# Shaping a minibinder for a bacterial tetraphosphatase

The target is the symmetrical bis(5'-nucleosyl)-tetraphosphatase from Eubacteriales: MNVAEACYDLAERFDADKKRCYLAGLLHDIMKEDLPESQRQMTIDSGMAPDPAEIDTPALWHAVAGAAFVRDKLGITDEEILAGIRFHTIGCAKMTKLEKIVYLGDMISAERSYKDVDKFRKICRDDLDKAMSVALIYNIGDVCKKCGYLPRYTFEAYNYYLKYNKNKESL

The starting design is a 77-residue minibinder: REERLEILRELVRRFLSGPPSRPARKFFRAMFGWGRPSRGSSEEARRRLRELAEEFDDDPEAREYAELLARFIDLRR

The predicted pose of the binder on its target:
Amino acid sequence: MNVAEACYDLAERFDADKKRCYLAGLLHDIMKEDLPESQRQMTIDSGMAPDPAEIDTPALWHAVAGAAFVRDKLGITDEEILAGIRFHTIGCAKMTKLEKIVYLGDMISAERSYKDVDKFRKICRDDLDKAMSVALIYNIGDVCKKCGYLPRYTFEAYNYYLKYNKNKESL
Amino acid sequence: REERLEILRELVRRFLSGPPSRPARKFFRAMFGWGRPSRGSSEEARRRLRELAEEFDDDPEAREYAELLARFIDLRR
């Protein structure tokens, strides 16, 4: 809900398409409250190359299932919006501006209150690529602390975006 | 149901066809928040819809969104 507004504000700041970014932010969690069994099956059948780590991680199903739902049931064929939803939990290498905005908007929306969130909001407003590196460091750290599976897309994104974080900044 | 999907498609089409106006954003946010079948009773959703519509009194765009959202809420059964 507040994620759509965060995406709109980032899009305005970085001269991206505000309407498309708002819509992607609004739709990113559309499948989150659906039955887990349905989410898993939609993930498997999505055609979006889910990683084995994604198939084995219930918390990741809604992103893939959500993108499939938006494509198949809402008739949205905008591949950038679909990718923004698809990868908003795990990231990937070489994301477009819209895709980065959805990923980061989900982490900085107004209701977020984790430690250092205001510092991270400032980073996001200054540099999307650096913000991606900072976000991936934080999220991979969390995955490791929880002994979770780490998707291949996620560590590829980490390696790709690290070059934009020359000061090795982390939260 | 298919009727709910058709309303969702109509709301998406309207949102994409015009500027990202304040009414468009507020009603679209409501549609994917408290207007969803899983987010509470139809009575509460109708009350919130009335409050939201009053915020935009006399705005034809807001009226059109309010009508679509009302139909969506009524299809919760």

The site is mostly helical, with a hydrophobic middle formed by target Y22, L23, L26, L27, I30, F69, L74 and I76. Around it lie target M1 and Y8 and the charged E5, K19, E33 and K73. The binder meets it with its first two helices and the loops that follow them.

Nothing here is measured: all structures and binding effects are computed. Each candidate is made from, and compared with, the best design so far, called the reference.

## Candidate 1

R29F + F32L has lower predicted affinity than the starting design. Both positions are on binder helix 2, where R29 rests on target M1 and F32 covers target L26, L27 and I30. The candidate has no reliable bound structure, so its contacts cannot explain the loss. The starting design remains the reference.

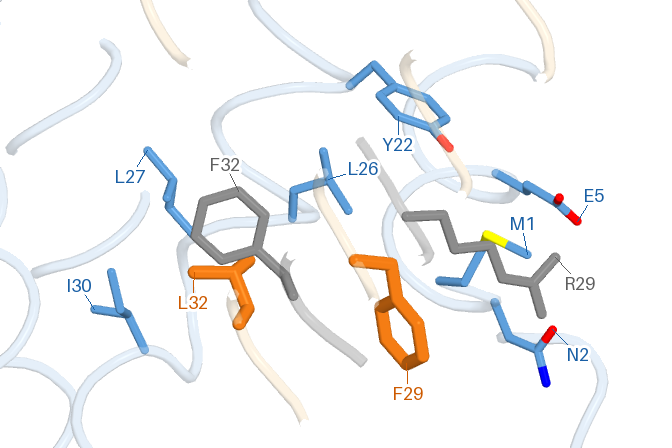
R29F and F32L near target M1, L26, L27 and I30, with old side chains gray, new ones orange and target residues blue. Here and below, any dashes link polar atoms that lie close in one sampled model; the text goes by what most predictions agree on, which may be fewer bonds.

## Candidate 2

With R29A + E43A, binding is expected to improve. Alanine at binder position 29 still touches target M1, so that contact apparently needs no long, charged side chain. Position 43, on helix 3, has no lasting contact before or after. The contacts do not explain the gain, and either change could be responsible. Both enter the reference.

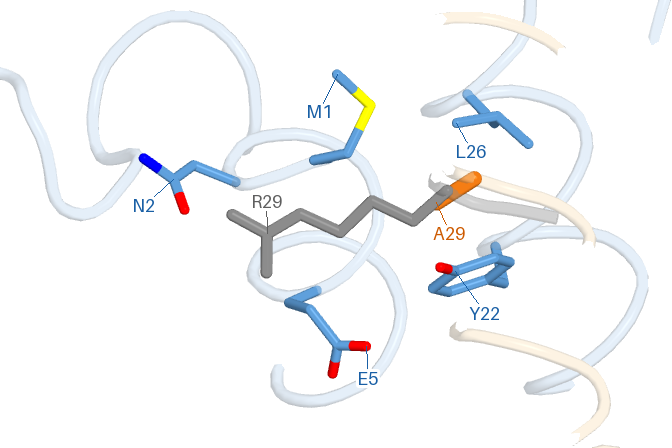
R29A beside target M1, E5 and L26.

## Candidate 3

The predicted effect of A29R + F32V is weaker binding. The restored arginine keeps target M1, reaches target L26 and forms a salt bridge with target E5. Valine, however, only grazes target L26, where phenylalanine covers L26, L27 and I30. In this setting the lost packing may outweigh the salt bridge, or the arginine may itself be a cost. Neither change is kept.

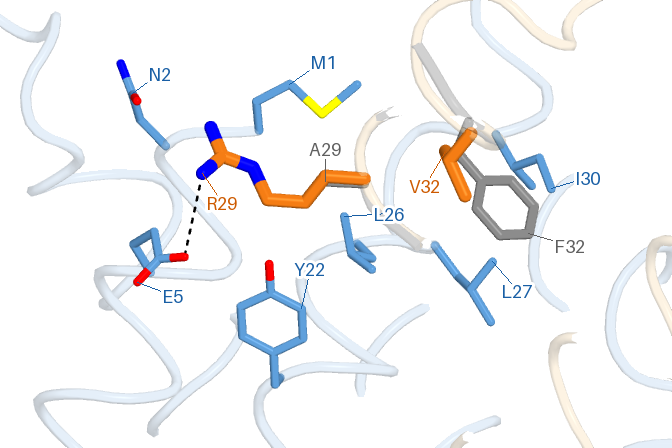
A29R and F32V with target M1, E5, L26, L27 and I30.

## Candidate 4

When L5R + G33L is modeled, the complex is greatly destabilized. Binder L5, on helix 1, lies against target K73, while G33 on helix 2 has no regular partner. The candidate cannot be placed with confidence. Arginine might repel the lysine, or leucine might crowd a spot suited to glycine. The reference stands.

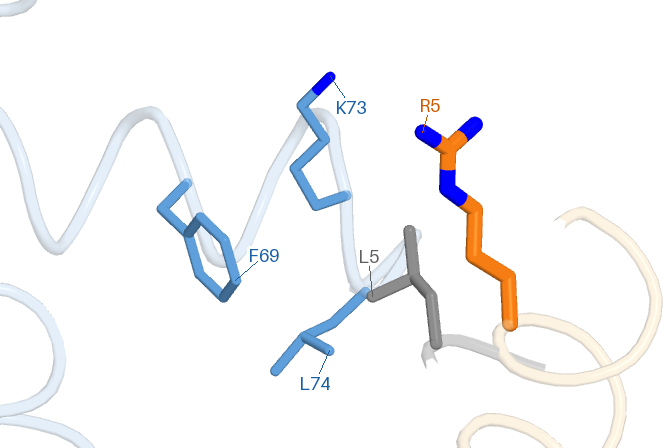
L5R near target F69, K73 and L74.

## Candidate 5

V12L + F32R sharply reduces predicted affinity. In the reference, V12 on helix 1 touches target I76, and F32 sits on target L26, L27 and I30. The new contacts are too uncertain to read. Burying a charge in that hydrophobic patch is plausibly costly, though the larger leucine may contribute. Both changes are dropped.

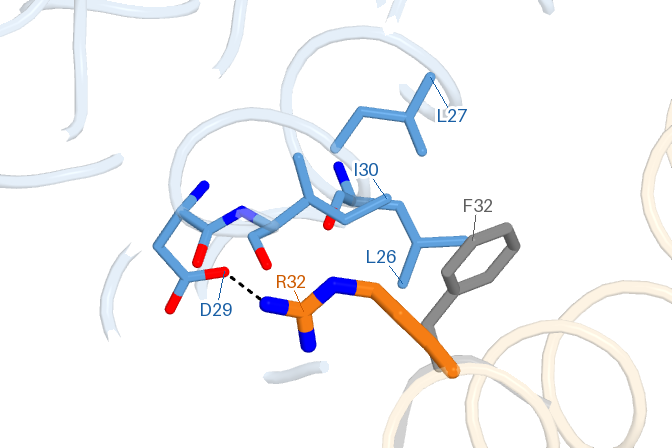
F32R among target L26, L27, D29 and I30.

## Candidate 6

R25W + F32W is predicted to make a far worse binder. Binder R25, on helix 2, forms a salt bridge with target E5, lies against target Y8 and Y22, and shares a backbone hydrogen bond with Y22. Tryptophan cannot supply that charge, and at position 32 it may be too bulky for the patch around target L26. With no dependable structure for the candidate, both ideas are inferences. The reference stays.

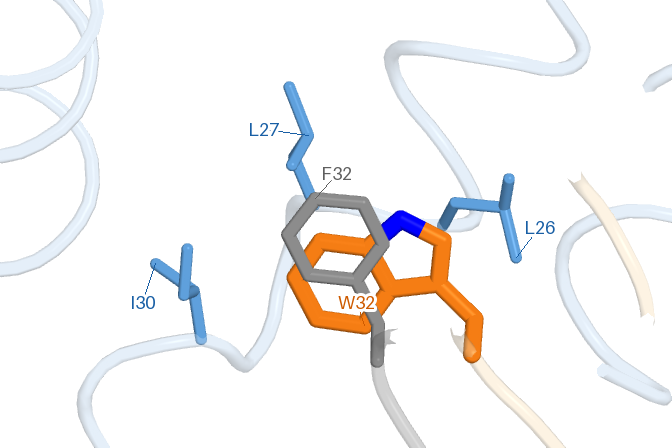
F32W beside target L26, L27 and I30.

## Candidate 7

The computed affinity of L8F + R39S is lower than the reference's. On helix 1, phenylalanine keeps the leucine's contact with target L74 and adds target I30, but binder L5 loses target K73. In the loop after helix 2, serine gives up the salt bridge with target E33. The added packing seems not to repay these losses, and the pair is set aside.

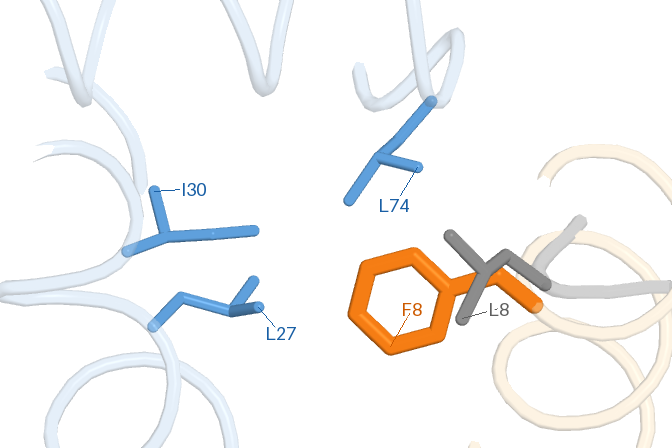
L8F with target L27, I30 and L74.

## Candidate 8

With L5F + R25G, binding is expected to be severely compromised. Glycine removes the side chain that spans target E5, Y8 and Y22, and it tends to loosen helices. Phenylalanine adds bulk where binder L5 meets target K73. No trustworthy bound arrangement emerges to show which matters more, and the reference is unchanged.

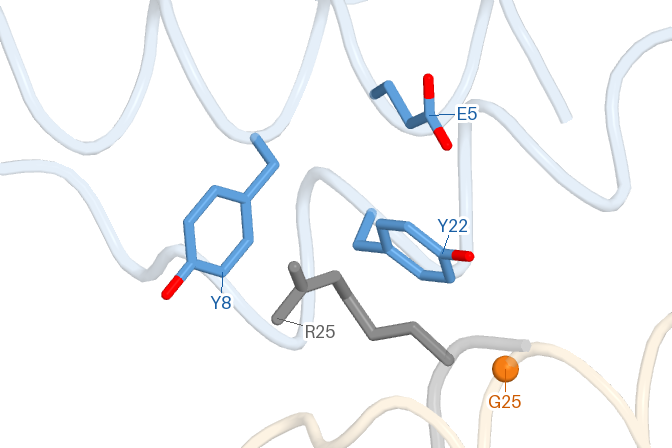
R25G near target E5, Y8 and Y22.

## Candidate 9

The predicted effect of G35H + P37Q is stronger binding. Neither original residue holds a steady contact. Now histidine, late in helix 2, rests on target I30, and glutamine in the loop brushes target E33. Binder L5, F32 and R36 also pick up target F69, L74 and D29, respectively, while binder R39 loses its salt bridge with E33. Broader packing may explain the gain. Both changes join the reference.

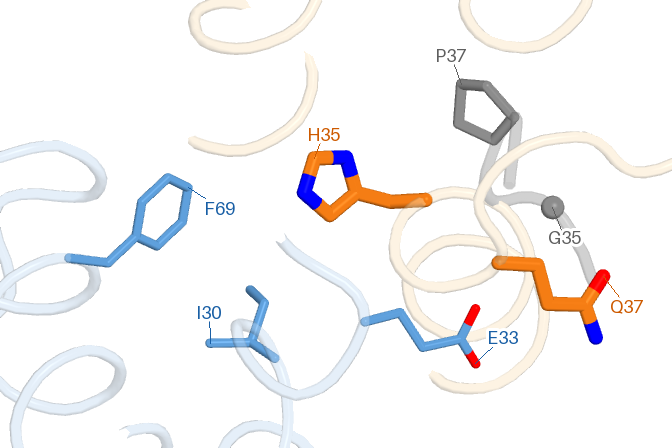
G35H and P37Q near target I30, E33 and F69, with the old binder overlaid on the new pose.

## Candidate 10

Modeling R9Y + R36N gives a much less stable complex. Binder R9, on helix 1, hydrogen-bonds to the backbone of target K73 and touches target L74. Binder R36, on helix 2, lies along target D29 and I30 and forms a salt bridge with D29. Short, neutral asparagine cannot replace that bridge, and tyrosine may miss the hydrogen bond, but the candidate's placement is too uncertain to tell. Neither is retained.

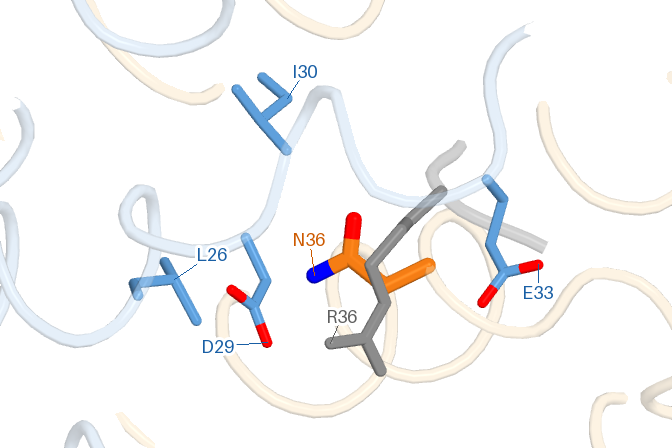
R36N beside target D29, I30 and E33.

## Candidate 11

M31I + F32V greatly enhances predicted affinity. Position 31 on helix 2 makes no lasting target contact with either side chain. Valine keeps target L26 and L27 but gives up I30 and L74, while binder F15 gains contact with target L23.

These contacts hardly explain so large a gain. The smaller valine may let the helices settle differently, or isoleucine may alter the binder's own packing. F32V also appears in candidate 3, with the opposite outcome, so the accompanying changes seem to matter. This candidate becomes the reference.

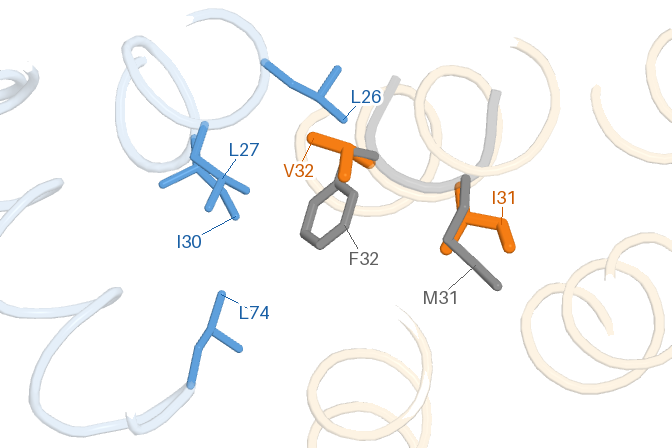
M31I and F32V with target L26, L27, I30 and L74.

## Candidate 12

L16E + Y65F has far lower predicted affinity than the reference. At the end of helix 1, glutamate keeps the backbone hydrogen bond to target K19 but loses the leucine's packing against target L23. In the adjoining loop, binder G18 loses its hydrogen bond to K19, and P20 leaves target Y8. Position 65, on helix 4, has no steady contact either way, so a charge beside L23 is the likelier cause. Both changes are discarded.

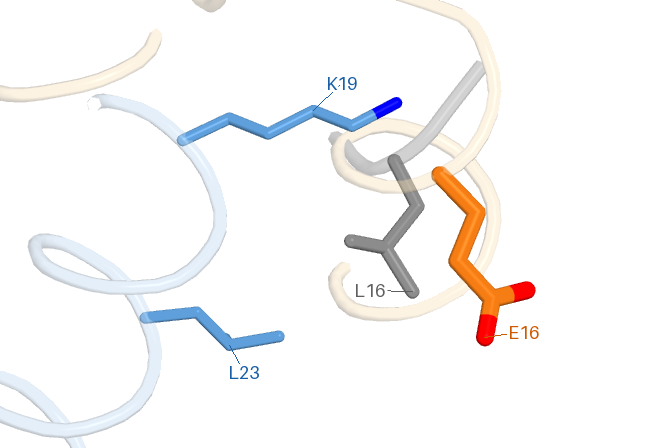
L16E next to target K19 and L23.

## Candidate 13

With E3R + S38R, binding is expected to stay about the same. Position 3 on helix 1 engages the target in neither form. In the loop, arginine trades the serine's hydrogen bonds with target E33 for packing against it, and binder R36 loses its salt bridge with target D29. This polar edge appears to tolerate some rearrangement. The reference stays as it is.

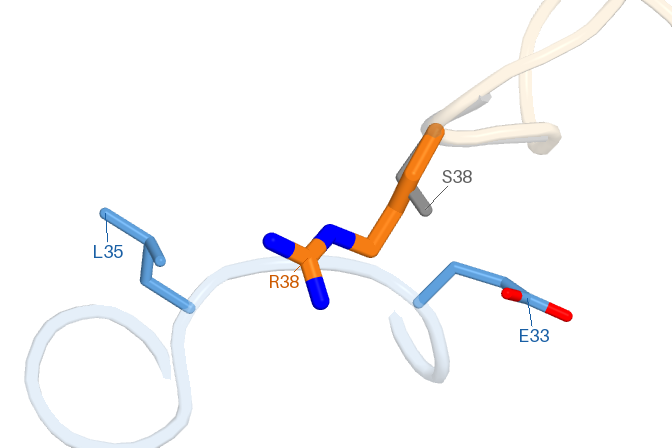
S38R near target E33 and L35.

## Candidate 14

The predicted effect of L8Y + F15Y is much weaker binding. On helix 1, position 8 still touches target L74. Position 15 keeps target K19 and L23 and adds a hydrogen bond to the K19 backbone, but loses target Y22. Farther away, binder R36 swaps its salt bridge with target D29 for a hydrogen bond to that residue's backbone, and binder S38 loses its backbone hydrogen bond to target E33. The added hydroxyls may sit poorly on this oily surface and shift the binder. Neither change carries forward.

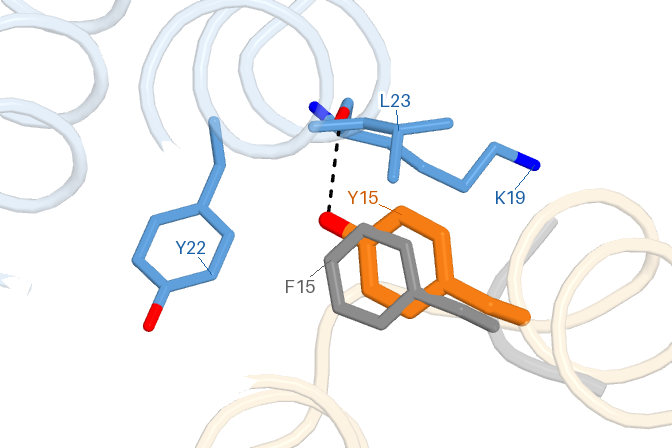
F15Y among target K19, Y22 and L23.

## Candidate 15

When V12T + F15R is modeled, the complex is strongly destabilized. Threonine, shaped much like valine, still meets target I76. Arginine only skims target K19 and Y22 and misses L23, all of which phenylalanine presses against. Binder L5 and P20 also lose target K73 and Y8, respectively. Losing the nonpolar ring is the more plausible cause, although it is not tested alone. The reference holds.

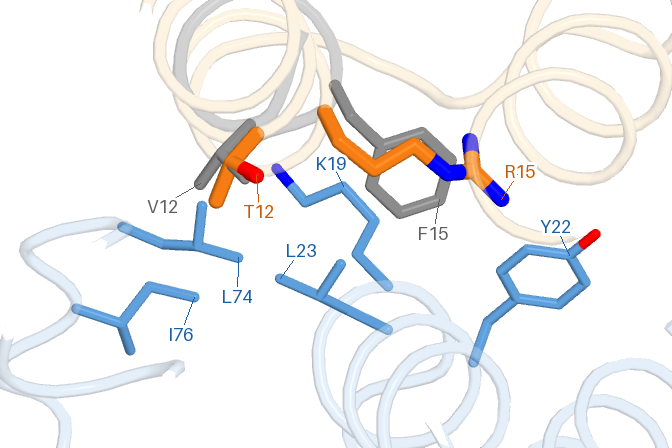
V12T and F15R with target K19, Y22, L23 and I76.

## Candidate 16

R9L + R25L is predicted to make a much worse binder. Leucine at position 9 keeps target L74 but loses the hydrogen bond to the backbone of target K73. At position 25, only packing against target Y22 survives, without the hydrogen bond, the E5 salt bridge or the Y8 contact. Binder P20 also slips off target Y8. Hydrophobic contact alone seems a poor substitute for arginine's reach and polar tip, and the pair is not kept.

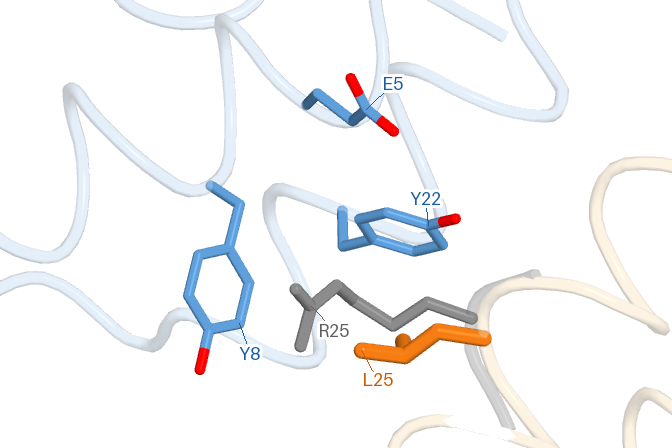
R25L beside target E5, Y8 and Y22.

## The final design

The best design is candidate 11, carrying R29A + M31I + F32V + G35H + P37Q + E43A, and it is predicted to bind far better than the start.

Its sequence is: REERLEILRELVRRFLSGPPSRPARKFFAAIVGWHRQSRGSSAEARRRLRELAEEFDDDPEAREYAELLARFIDLRR

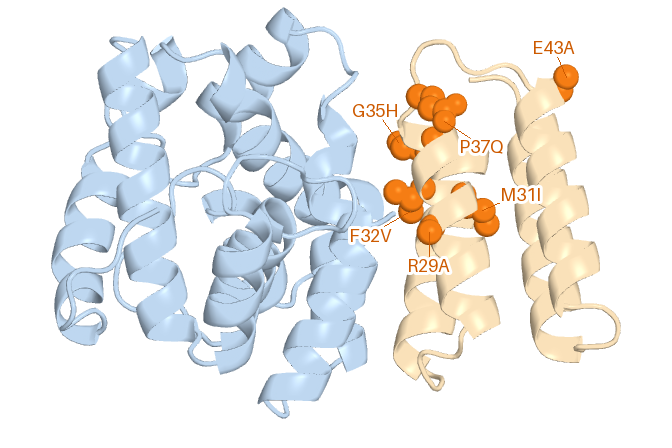
The final complex, with the target pale blue, the binder pale orange and side chains that differ from the start as orange spheres.

## What this target wants

The predictions favor a nonpolar center. Binder F15, L16 and F28 gather around target L23, V32 meets target L26 and L27, and L5, L8 and V12 cover target F69, L74 and I76. Around that center they favor arginines with polar partners: R25 for target E5, R9 for the backbone of target K73, and R36 near target D29 and E33. Backbone hydrogen bonds from binder L16 and G18 hold target K19.

Because the changes come in pairs, preferences at single positions are inferences. Helix 2 fares best with a small A29, I31 together with V32, and H35 against target I30, accompanied by Q37 in the loop. Position 38 looks more forgiving. The predictions argue against charges at binder positions 5, 15, 16 and 32, aromatic rings at 8, tryptophan at 32, and replacing the arginines at 9, 25 and 36.